The target was a CinA family protein from Actinomycetes, possibly a single domain of it, and the binder was a nanobody of 121 residues. Every structure and every outcome below was computed, not measured, so each statement about binding is a prediction.

Target sequence: MTQAAELVAALRQCGLTVAVAESLTGGLLASAFVDVPGASEVFAGGIVAYQTAHKIRQLGVPAEVIERHSVVDARVAVHMALGVRERFGTDIGLSTTGVAGPDAVGDHPVGTVFVGISAHDVTRALPLQLSGSRHAIRIETVDAALSGLVAILGEQI

Starting design: QVQLVESGGGLVQAGGSLRLSCAASGFTFRIEDMHWYRQAPGKEREWVAAIELEEDNTHYADSVKGRFTISRDNAKNTVYLQMNSLKPEDTAVYYCNVFAEDRRGFFYFYWGQGTQVTVSS

Residues are numbered sequentially along each chain, not by an antibody scheme. In the starting model, the nanobody sat across target helices and an adjacent strand, Val122 to Pro127. On the helix side, the binder's Glu32 and Asp33 in CDR1 formed salt bridges with the target's Arg75, and Glu52 in CDR2 formed one with Arg68. The binder's His59 packed on Arg68, and its Phe99, early in CDR3, on Ala74 and Arg75. Further along CDR3, binder residues Phe106 to Phe109 lay against the strand, with the backbones of Phe107 and Phe109 hydrogen-bonded to those of the target's Ala125 and Thr123. Framework residues Tyr37, Trp47 and Trp111 filled in the edges. This was the first template.

**Design 1: F107M/Y108F/F109L/Y110L**

Judged against the template, the F107M/Y108F/F109L/Y110L variant's predicted hold on the target was neither firmer nor looser, so the template stayed. Met107 kept its contact with the target's Ala74 but lost Pro127. Leu109 still packed on Val78 and His79 but no longer on Thr123. Both backbone hydrogen bonds survived, Phe108 covered Val122 and Arg124 as Tyr108 had, and position 110 had no steady contact either way. The retained backbone pairing may have helped offset the lost side-chain packing.

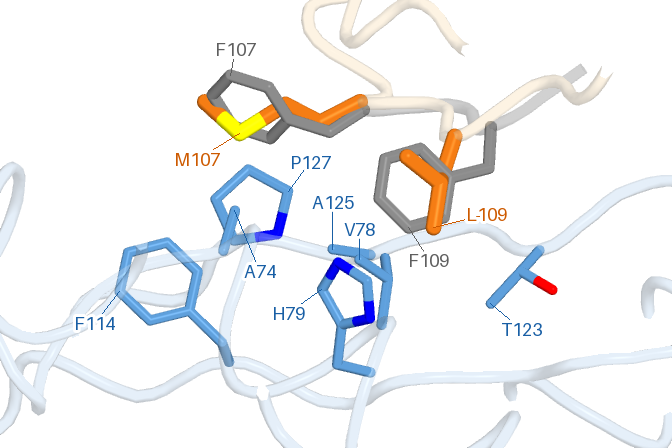
F107M and F109L beside target residues Ala74, Val78, His79, Thr123, Ala125 and Pro127, with the old side chains gray, the new ones orange and the target's blue. These views use one predicted model apiece and draw its polar contacts as dashes; only those that persist from model to model count as bonds in the text.

**Design 2: D33W/G105M/F106W/Y108F**

D33W/G105M/F106W/Y108F in the binder: likely a much poorer binder than the template, which was kept. The model did not settle on a reliable placement, so the new contacts are unknown. In the template, Asp33 paired with the target's Arg75, and Phe106 packed on Leu126 and Pro127. Replacing the acid with tryptophan removed a charge that suited Arg75, a plausible contributor, though the four changes cannot be separated.

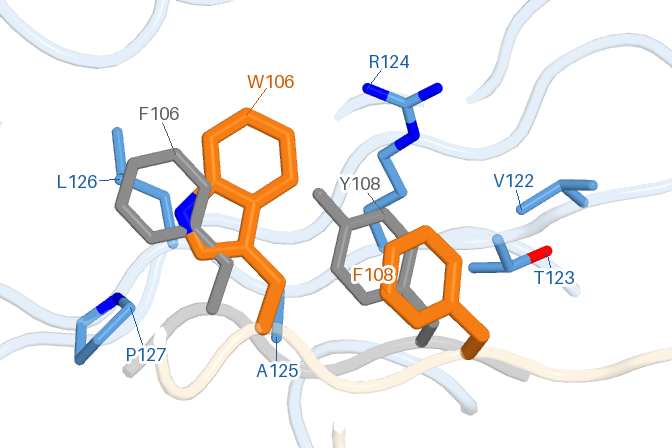
F106W and Y108F near target residues Val122, Arg124, Leu126 and Pro127.

**Design 3: F107L**

Once F107L was introduced, the binder became, by prediction, a much weaker binder, and the template stood. Phe107 had packed on the target's Ala74 and Pro127 while its backbone bonded to Ala125. Leucine is also nonpolar, but smaller and not aromatic. No dependable pose emerged for it, so the contacts do not explain why so modest a change cost so much.

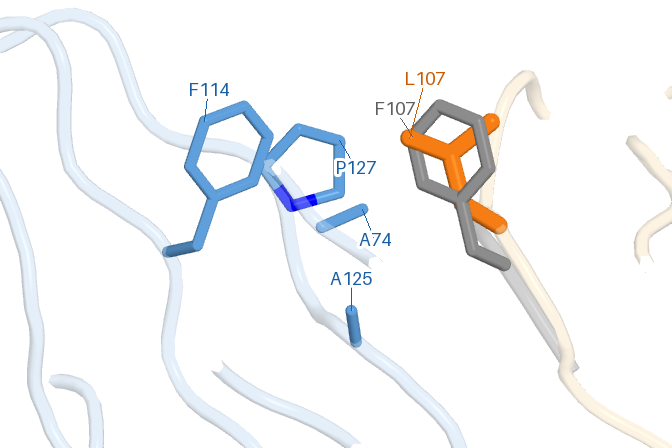
F107L near target residues Ala74, Ala125 and Pro127.

**Design 4: F99P**

Upon F99P, the complex with the target was predicted to form far less readily, and the template was retained. Phe99 had packed on the target's Ala74 and Arg75. Proline offers a much smaller side chain and restricts the backbone, which probably disturbed this part of CDR3. The model gave no trustworthy position for it.

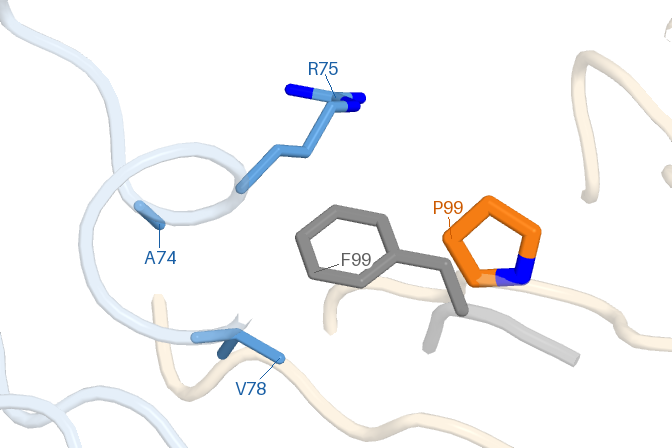
F99P near target residues Ala74, Arg75 and Val78.

**Design 5: F109K**

Mutant: F109K; predicted classification: strongly affinity-reducing. The template was unchanged. Phe109 had packed on the target's Val78, His79 and Thr123. Lysine put a positive charge where a nonpolar ring had been, a likely mismatch with a partly greasy surface. Its final placement was too uncertain to read contacts from.

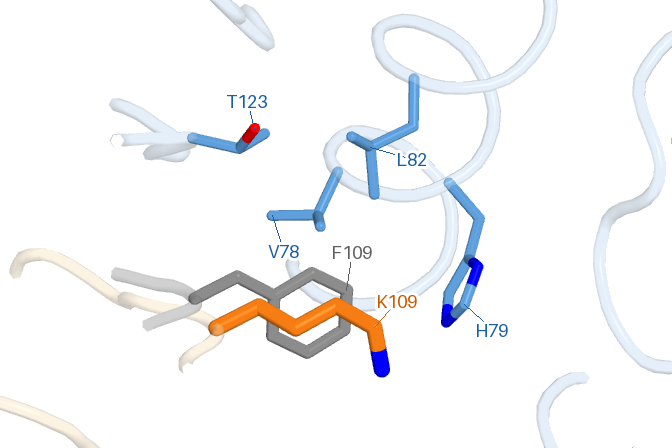
F109K near target residues Val78, His79, Leu82 and Thr123.

**Design 6: F109M**

Judged against the template, the F109M variant's hold on the target was predicted to be far firmer, and it became the new template. Met109 kept the packing on the target's Val78, His79 and Thr123, kept the backbone hydrogen bond to Thr123, and added Leu82. A long, flexible, nonpolar side chain probably suited this surface. Nearby, the binder's Tyr37 exchanged its contacts with His79 for packing on Pro62, while Trp47 let go of Pro62.

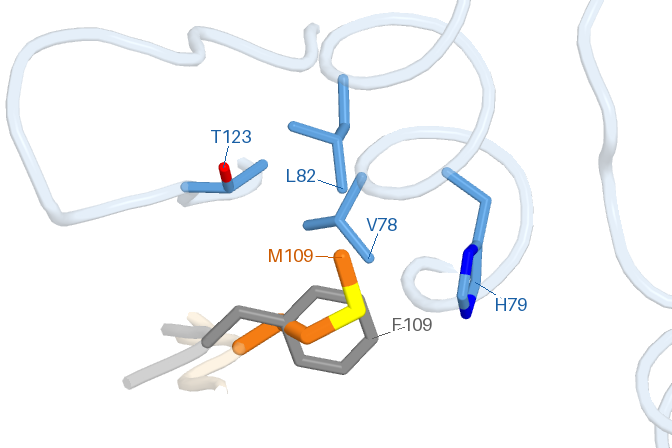
F109M near target residues Val78, His79, Leu82 and Thr123.

**Design 7: A50W**

A50W in the binder: likely a much poorer binder than the template, which still carried F109M alone. Ala50, in CDR2, had made only marginal contact with the target's Arg68. Trp50 packed on both Arg68 and His69, so the loss came despite added contact. The bulk of tryptophan may have strained its surroundings, but the listed contacts do not show this.

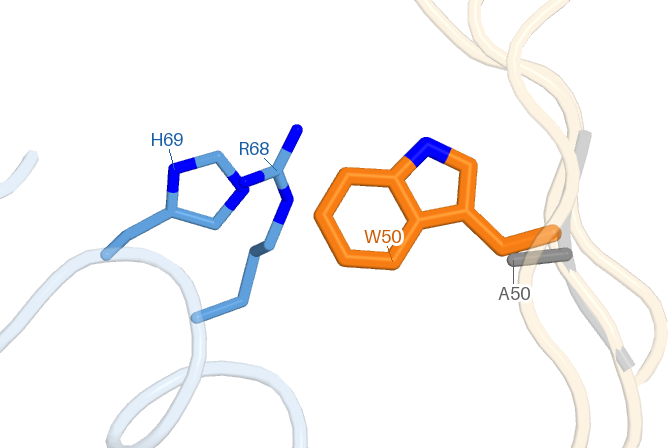
A50W near target residues Arg68 and His69.

**Design 8: Y108F**

Once Y108F was introduced, the binder became, by prediction, neither a tighter nor a weaker binder, and the template was not replaced. Phe108 packed on the target's Val122 and Arg124 just as Tyr108 had. The two side chains differ only by a hydroxyl, which therefore seemed to contribute little here.

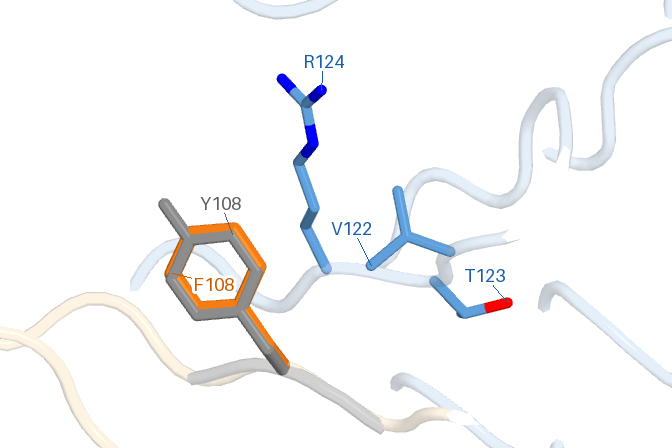
Y108F near target residues Val122, Thr123 and Arg124.

**Design 9: F99W/F106W/Y108F/M109K**

Upon F99W/F106W/Y108F/M109K, the complex with the target was predicted to form far less readily, leaving the template in place. Met109 had packed on the target's Val78, His79, Leu82 and Thr123, and lysine again brought charge to that partly nonpolar patch, a probable liability. The tryptophans replaced Phe99 and Phe106, both of which had made good contact. No reliable pose was available to divide the blame.

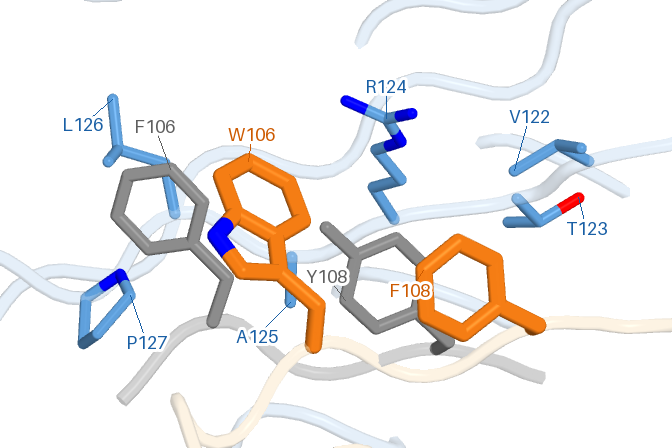
F106W and Y108F near target residues Val122, Arg124, Leu126 and Pro127.

**Design 10: D33N/H35S/G105S/Y108W**

Mutant: D33N/H35S/G105S/Y108W; predicted classification: affinity-reducing. The template remained. Asn33 lost the salt bridge to the target's Arg75 and only grazed Arg68, as expected when a charged acid becomes a neutral amide. Ser35 gave up His35's slight contacts with Glu64 and Arg68. Trp108 still packed on Val122 and Arg124, and Ser105 touched Pro127 as lightly as glycine had. The lost charge pair is a likely contributor, not an isolated cause.

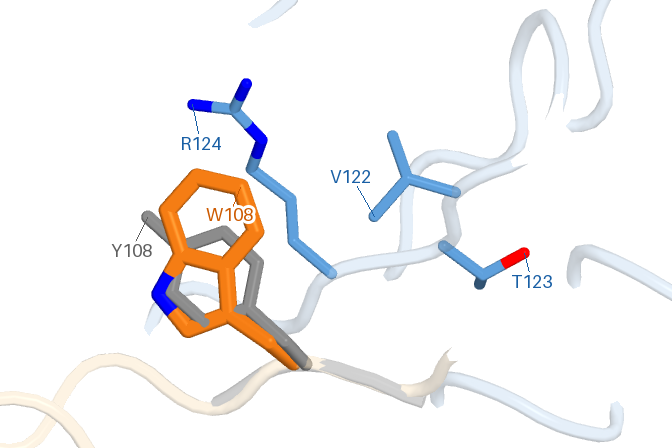
Y108W near target residues Val122, Thr123 and Arg124.

**Design 11: E32Y/F99Y/G105F/F106M**

Judged against the template, the E32Y/F99Y/G105F/F106M variant's predicted hold on the target was far looser, and the template was kept. Tyr32 had no steady contact, and the unchanged Asp33 also lost its salt bridge, so neither acid now paired with the target's Arg75. That loss of charge pairing may have mattered most. Tyr99 packed on Arg75 and gained a hydrogen bond to His79, while Met106 exchanged Pro127 for Arg124. These gains evidently did not compensate.

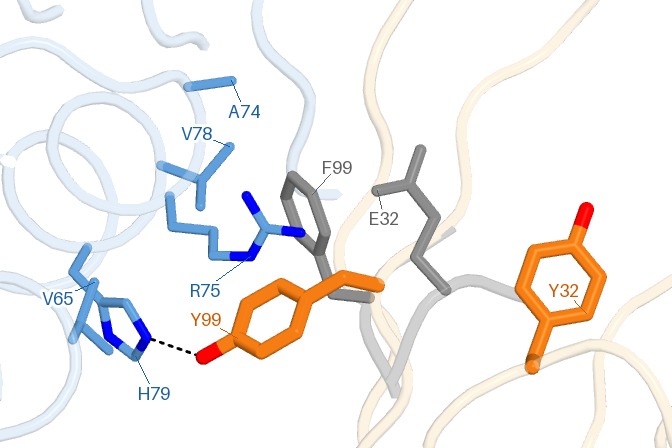
E32Y and F99Y near target residues Ala74, Arg75, Val78 and His79.

**Design 12: D33E/F106E/F107L/Y108F**

D33E/F106E/F107L/Y108F in the binder: likely a better binder than the template, and so the next template, with Met109 retained. Glu33 formed salt bridges with the target's Arg68 and Arg75 and a hydrogen bond to His69. Glu106 paired with Arg124 while still packing on Leu126. Added acid-to-arginine pairing is a reasonable explanation, but no single change can take the credit. Leu107, now packing on Ala74 and Arg75, kept its backbone bond to Ala125. The same leucine had fared badly alone in the starting design, so its effect appeared to depend on context.

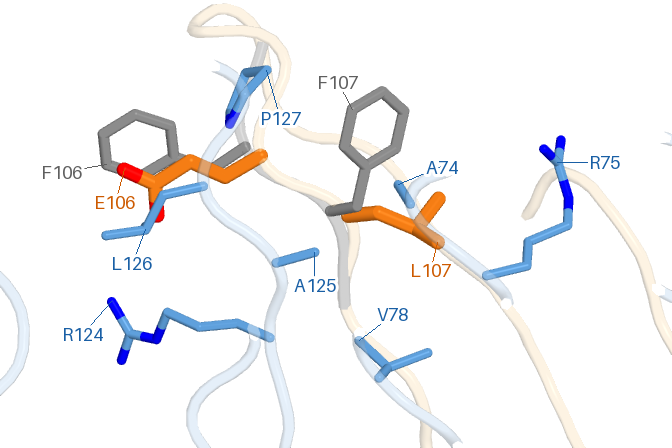
F106E and F107L near target residues Ala74, Arg75, Arg124, Ala125 and Leu126.

**Design 13: E52D/F99H/E106P/F108Y**

Once E52D/F99H/E106P/F108Y was introduced, the binder became, by prediction, a much weaker binder, and the template held. Asp52, one carbon shorter than glutamate, scarcely reached the target's Arg68. Pro106 lost the salt bridge to Arg124, and Glu33 lost its pairing with Arg75. His99 and Tyr108 kept their predecessors' packing. The shared loss of charge pairs probably weighed most.

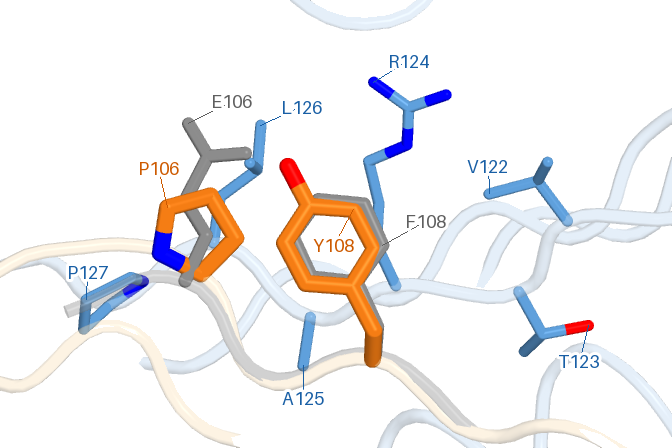
E106P and F108Y near target residues Val122, Arg124, Leu126 and Pro127.

**Design 14: E33G/H59R/L107F/F108A**

Upon E33G/H59R/L107F/F108A, the complex with the target was predicted to form far less readily, so the template was not displaced. Gly33 had no side chain to pair with the target's Arg68 and Arg75, and Ala108 was too small to keep Phe108's packing. Arg59 gained a salt bridge with Glu64 but sat near the like-charged Arg68. Phe107 regained Pro127. On balance, lost charge pairing and lost bulk plausibly outweighed the gains.

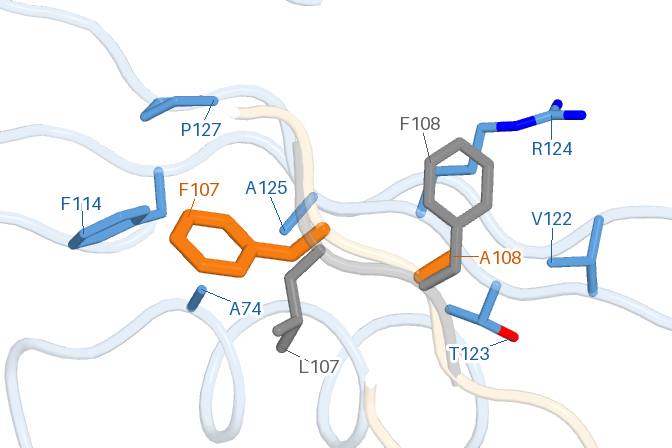
L107F and F108A near target residues Ala74, Val122, Arg124, Ala125 and Pro127.

**Design 15: E33Y/E52D/F99D/L107F**

Mutant: E33Y/E52D/F99D/L107F; predicted classification: strongly affinity-reducing. The template stayed. Glu33 and Glu52 had both paired with target arginines, and Phe99 had packed on Arg75. Tyr33 removed one acid, a likely cost, and Asp99 replaced an aromatic ring with a small charged group. With no dependable pose, the shares of the four changes remain unknown.

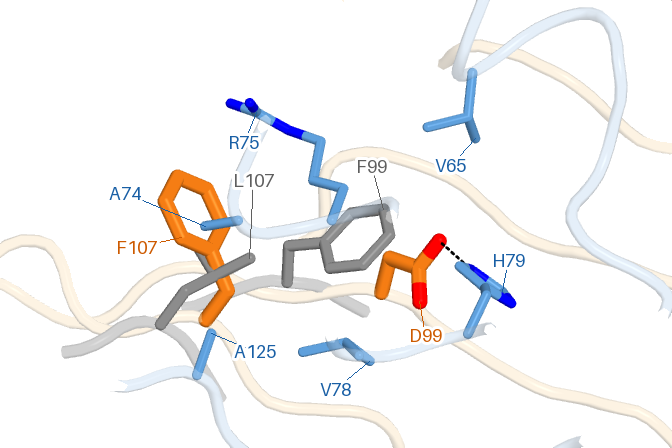
F99D and L107F near target residues Ala74, Arg75, Val78 and Ala125.

**The best design and what this target wants**

The best design overall was the template from design 12, which carried D33E/F106E/F107L/Y108F/F109M and was predicted to bind far better than the start.

Final design: QVQLVESGGGLVQAGGSLRLSCAASGFTFRIEEMHWYRQAPGKEREWVAAIELEEDNTHYADSVKGRFTISRDNAKNTVYLQMNSLKPEDTAVYYCNVFAEDRRGELFMYWGQGTQVTVSS

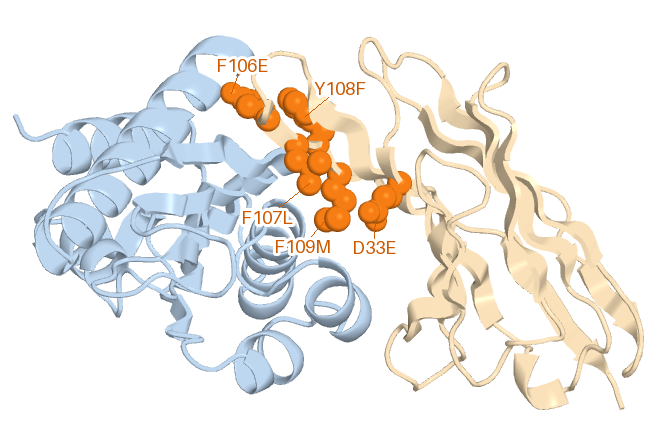
The whole final complex, with the target pale blue, the binder pale orange and the side chains that differ from the start shown as orange spheres.

The predictions favored an acidic binder surface facing the target's arginines. Position 33 did best as glutamate, within a group of changes; asparagine, glycine, tryptophan and tyrosine all appeared in poorer designs. Glutamate at 52 reached Arg68, and both designs that shortened it to aspartate fared badly, though never in isolation. Glutamate at 106 suited Arg124, again only as part of a group.

Position 109 gave the clearest lesson: a flexible, nonpolar methionine was favored against Val78, His79 and Leu82, and lysine was disfavored. Position 108 wanted an aromatic ring on Val122 and Arg124, with tyrosine and phenylalanine equivalent when tested alone; alanine lost that packing. Phenylalanine at 99 was best kept, since every design that replaced it fared much worse, although only proline was tried alone. At 107, a nonpolar side chain with its backbone bonded to Ala125 was the constant feature, but the choice between leucine and phenylalanine depended on context.

The predictions also advised against tryptophan at position 50, and against judging a change by added contact alone.